# A nanobody against a TraR/DksA family regulator

The target was a TraR/DksA family transcriptional regulator from Roseateles, possibly one domain of the full protein. Its site combined a loop bearing an aspartate and cysteines with neighbouring arginine-bearing helices. All structures and binding effects here were inferred by computation rather than observed.

Target sequence: MDTSTNSQLASLRQSLESRLSALQAELLAAQRARGAAQDEPEAGDTKDLADRLQHDELDEAQVHRELGAMAAIEAALRRVDDGSYGDCIDCGEPVGLARLQLLPAASRCAACQGLHESRWSRRSE

Starting nanobody, the first lead: EVQLVESGGGLVQAGESLRLSCAASGSISDFESMGWYRQPPGKQREGVAAIFDNGGTHYAESVKGRFAISKANAKNTVYLQMNSLRPEDTAVYYCKVVYDDEIYWGQGTQVTVSS

Residues were numbered sequentially along each chain, not by an antibody scheme. Every substitution was made in the binder.

## Around the target's Asp90 and Arg119

The first candidate combined E32W and I103P. Glu32 in CDR1 had formed a salt bridge with the target's Arg108 and rested against His116 and Arg119, while Ile103 in CDR3 touched Ile89. Placed in the current lead, the pair left predicted binding about where it was, and was not kept. Trp32 hydrogen-bonded to the target's Asp90 and lay against Leu115, His116 and Arg119, while Pro103 made no lasting contact. Gains and losses may have cancelled.

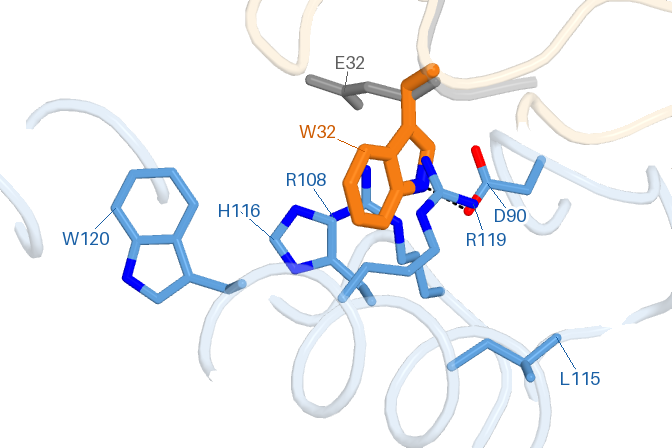
E32W, with the old side chain in gray, the new in orange, and target residues including Asp90, His116 and Arg119 in blue. Only one of the repeated predictions is pictured each time, with dashes for its possible hydrogen bonds; some don't hold up in repeat predictions, and the text doesn't count them.

K96M replaced a CDR3 lysine that hydrogen-bonded to the target backbone at Ile89 and Asp90. The computed verdict was impairment. No reliable binding arrangement emerged, plausibly because methionine cannot donate those bonds.

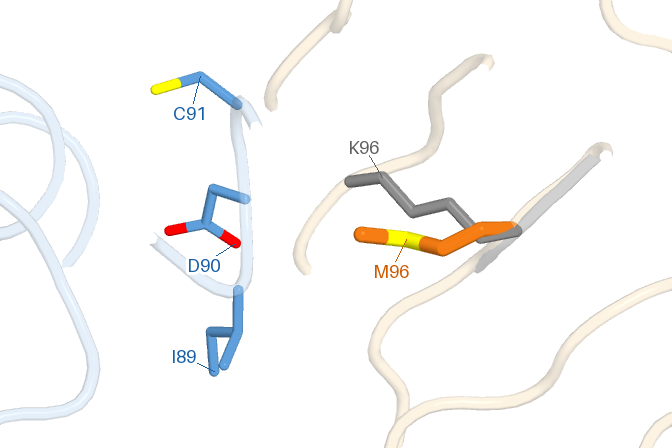
K96M laid onto the earlier design's pose, beside the target's Ile89, Asp90 and Cys91.

D53F changed a CDR2 aspartate that was salt-bridged to the target's Arg119. Versus the current lead, this variant was predicted to be the stronger binder, and it became the lead. Phe53 lay against the target's Leu115 and Arg119, while the binder's Glu32 switched its salt bridge from Arg108 to Arg119. The ring probably added nonpolar contact while the arginine kept a charged partner.

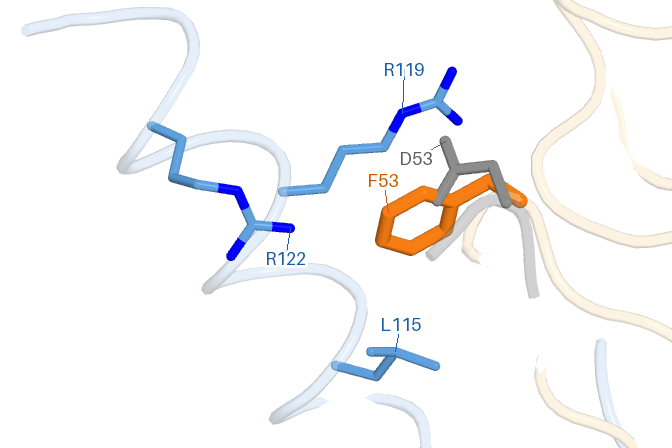
D53F near the target's Leu115, Arg119 and Arg122.

K96H again replaced the lysine bonded to the target's loop backbone. Relative to the current lead, predicted affinity fell sharply. The complex could not be modelled with confidence; histidine, shorter and mostly uncharged, probably could not stand in for lysine's ammonium group.

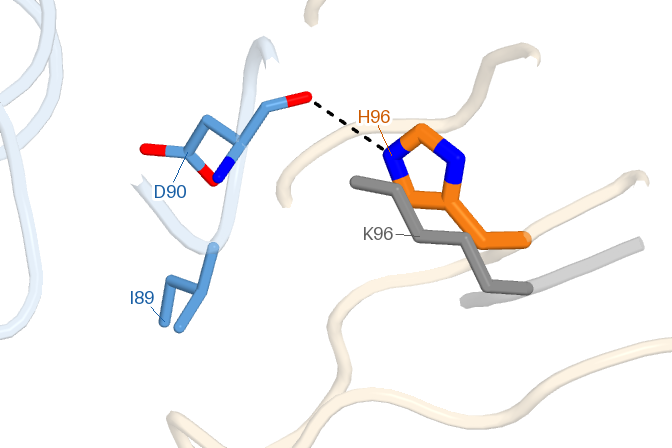
K96H beside the target's Ile89 and Asp90.

## CDR1 and the target loop

E32I removed a glutamate that now paired with the target's Arg119 and hydrogen-bonded to His116, while sitting near the like-charged Asp90. It shifted predicted binding very unfavorably. No dependable placement was found, and a branched hydrocarbon may have suited this polar patch poorly.

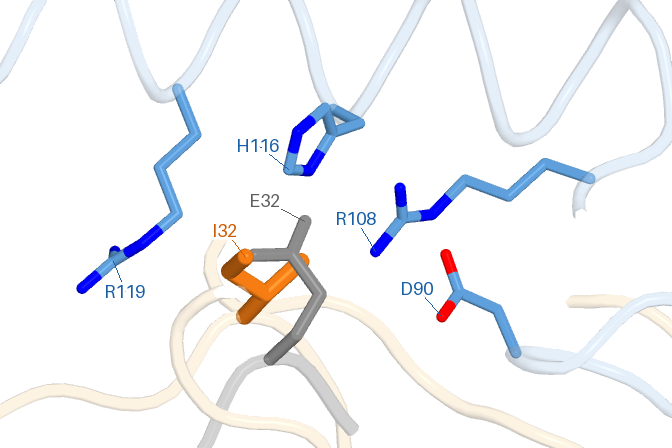
E32I among the target's Asp90, Arg108, His116 and Arg119.

E32Y replaced the same glutamate between the target's His116 and Arg119. The computed verdict was severe impairment. Tyr32 touched Asp90, His116 and Arg119 and hydrogen-bonded to the His116 backbone. These contacts did not explain the drop, and bulk alone was a doubtful cause, since tryptophan had been tolerated in an earlier, doubly substituted candidate.

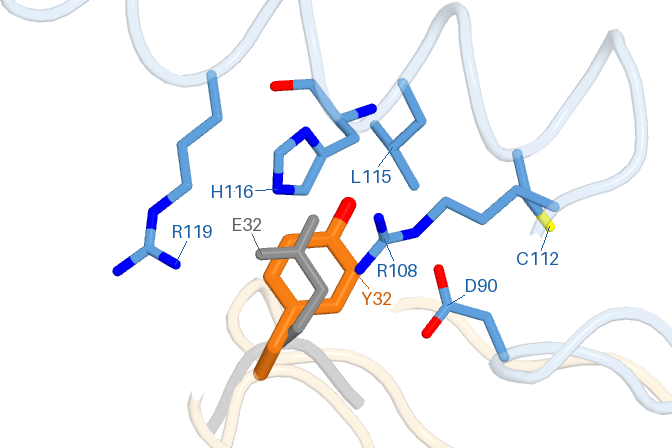
E32Y near the target's Asp90, His116 and Arg119.

S33H enlarged a CDR1 serine that hydrogen-bonded to the target's Asp90. The variant was predicted to be a much weaker binder. Its docking was uncertain, perhaps because a ring could not fit so close to the loop.

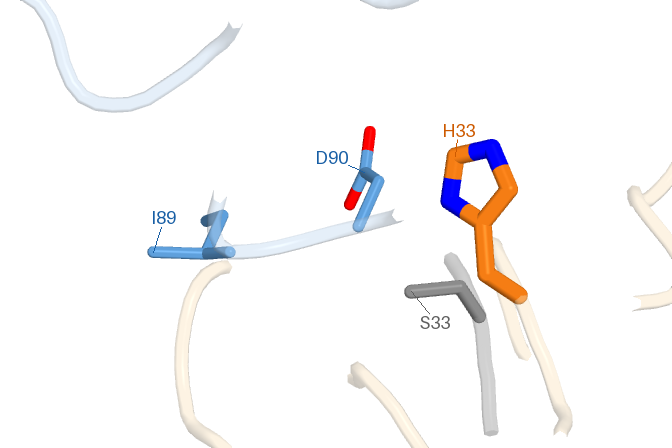
S33H beside the target's Ile89 and Asp90.

V98I lengthened a CDR3 valine resting on the target's Ile89. Modelled affinity was greatly lowered. No convincing complex formed, suggesting little room for even one more carbon.

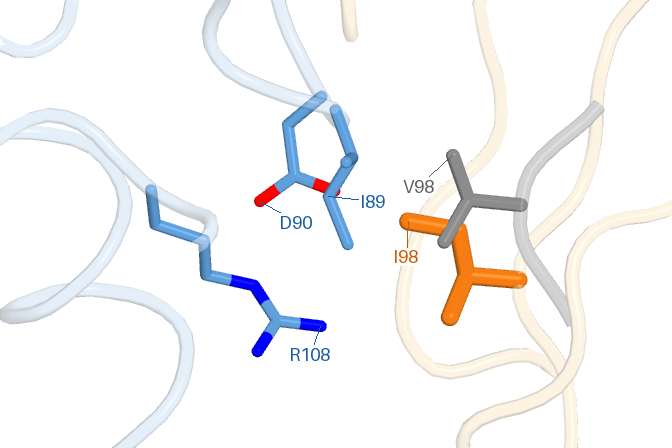
V98I near the target's Ile89, Asp90 and Arg108.

S33G and K96Y together replaced the serine bonded to the target's Asp90 and the lysine bonded to the loop backbone. Predicted binding shifted strongly for the worse, with no trustworthy arrangement. Lost hydrogen bonds were a likely cause, though neither substitution could be singled out.

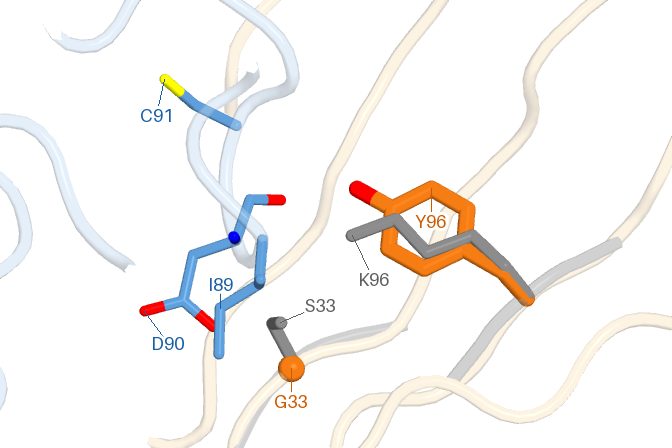
K96Y and S33G laid onto the earlier design's pose, beside the target's Ile89, Asp90 and Cys91.

## CDR2 and its neighbours

F53L was paired with N54A in CDR2. Phe53 had covered the target's Leu115 and Arg119, and Asn54 had grazed Leu115. The computed verdict was impairment. Leu53 only brushed Arg119, Ala54 settled against it, and the binder moved, returning Glu32 to the target's Arg108. Losing the flat ring may have mattered, but the two effects were not separated.

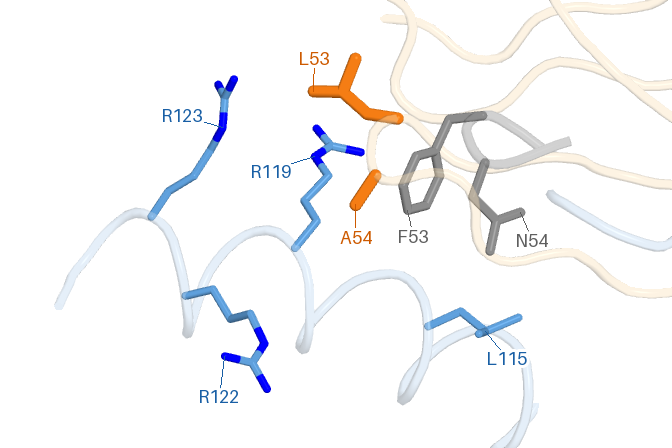
F53L and N54A near the target's Leu115, Arg119, Arg122 and Arg123.

F52H came with V98S. Phe52 in CDR2 had touched the target's Asp90, Cys91, Cys112 and Leu115, and Val98 had touched Ile89. This variant was predicted to be the stronger binder, and both substitutions were carried forward. His52 stayed against Asp90 and Leu115, while Ser98 kept the Ile89 contact and added a hydrogen bond to Asp90. The binder's Tyr37 also bonded to the target's Asp87. Smaller, more polar residues probably suited the acidic loop, although neither could be credited alone.

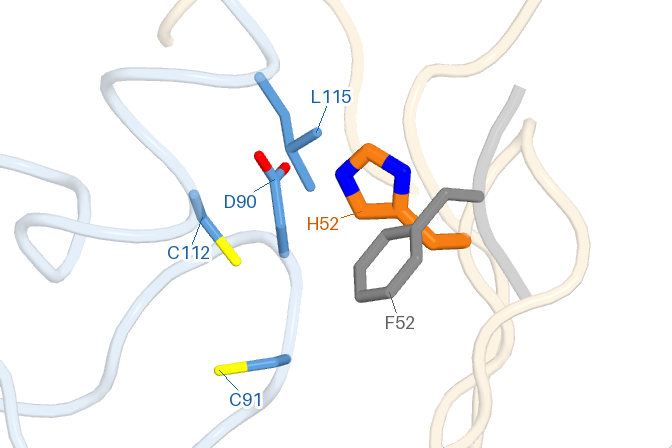
F52H near the target's Asp90, Cys91, Cys112 and Leu115.

E32R reversed the charge of the glutamate that engaged the target's His116 and Arg119 beside Asp90. Predicted affinity was lowered substantially. Arg32 formed a salt bridge with Asp90 but sat near the positive Arg119, where repulsion may have outweighed the gain.

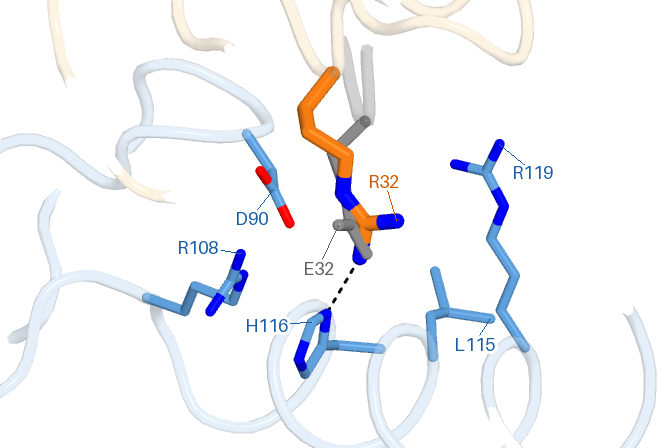
E32R among the target's Asp90, His116 and Arg119.

H52Y and D101L replaced the histidine against the target's Asp90 and Leu115 and a CDR3 aspartate salt-bridged to Arg108. Together they shifted modelled binding heavily downward. No credible complex remained to show why, though tyrosine may have crowded the loop.

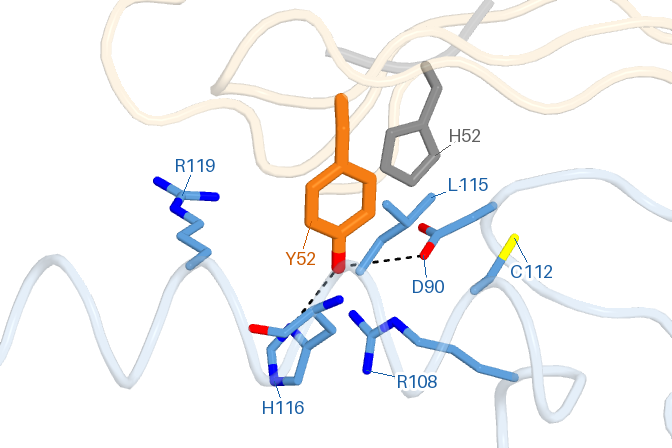
H52Y near the target's Asp90, Cys112 and Leu115.

E32N put a shorter, neutral amide in place of the glutamate bound to the target's His116 and Arg119. The computed verdict was essentially no change, and the lead kept Glu32. Asn32 made only glancing contact with Asp90, Arg108, His116 and Arg119. The salt bridge thus appeared dispensable, perhaps because its loss was offset by less repulsion from Asp90.

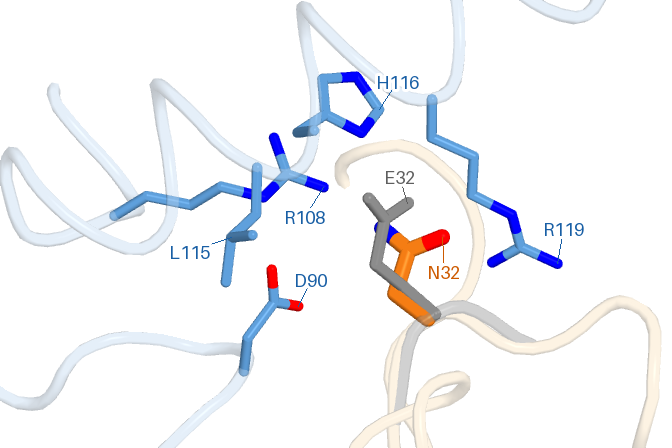
E32N among the target's Asp90, Arg108, His116 and Arg119.

## The CDR3 edge

E102I replaced a glutamate salt-bridged to the target's Arg78. The variant was predicted to be the weaker binder. Ile102 found no consistent partner, and a new salt bridge between the binder's Asp30 and the target's Arg119 apparently did not compensate.

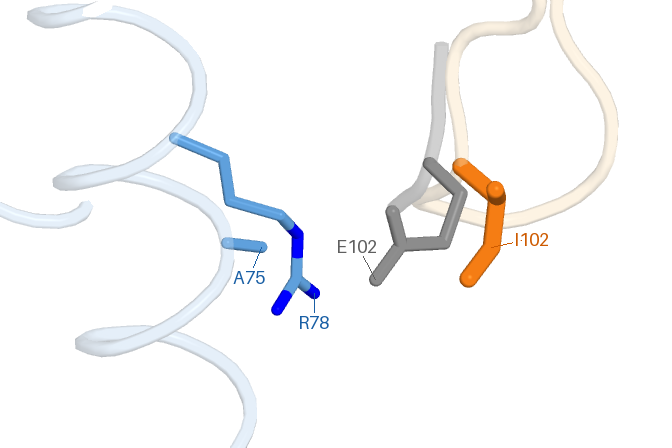
E102I near the target's Ala75 and Arg78.

D101M replaced the aspartate paired with the target's Arg108. Predicted affinity was raised, and this candidate became the lead. Met101 lay across Ala71, Ala72 and Ala75, and its backbone hydrogen-bonded to Arg79. The binder's Glu32 and Tyr99 also reached the target's Trp120. A flexible nonpolar chain on this alanine-rich helix face probably outweighed the lost salt bridge.

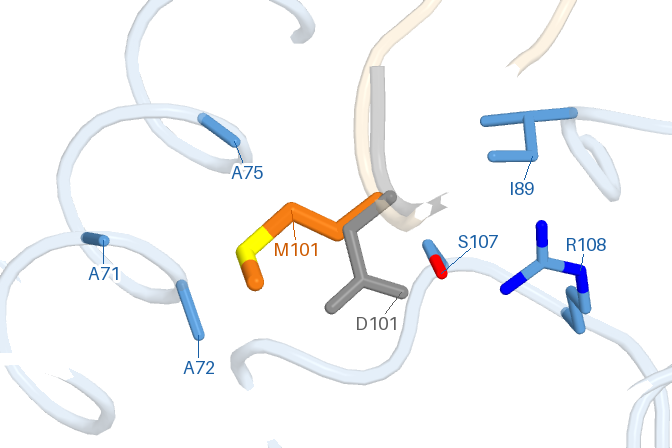
D101M near the target's Ala71, Ala72, Ala75 and Arg108.

## What the target wants from a binder

The best design carried F52H, D53F, V98S and D101M. It had a confidently modelled interface and was predicted to bind far better than the starting nanobody.

Final sequence: EVQLVESGGGLVQAGESLRLSCAASGSISDFESMGWYRQPPGKQREGVAAIHFNGGTHYAESVKGRFAISKANAKNTVYLQMNSLRPEDTAVYYCKVSYDMEIYWGQGTQVTVSS

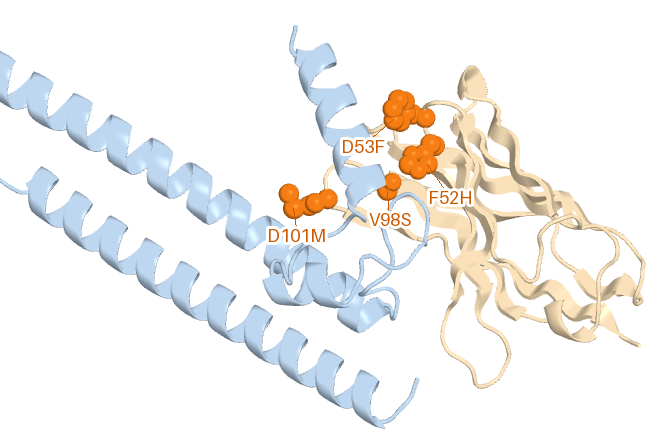
The final complex, with the target in pale blue, the binder in pale orange and side chains differing from the start as orange spheres.

At the target's Ile89–Asp90 loop, the predictions favored close-fitting hydrogen-bond donors on the binder: Lys96 for the backbone, Ser33 beside Asp90, and Ser98 together with His52. Along the helices, they favored an aromatic ring at binder position 53 against Arg119, methionine at 101 on the alanine patch, and glutamate at 102 facing Arg78. At binder position 32, glutamate and asparagine served about equally.

The predictions argued against replacing Lys96, enlarging positions 33 or 98, making position 102 nonpolar, or putting isoleucine, tyrosine or arginine at 32. They favored giving up a salt bridge where the replacement found nonpolar surface to cover, as at 53 and 101.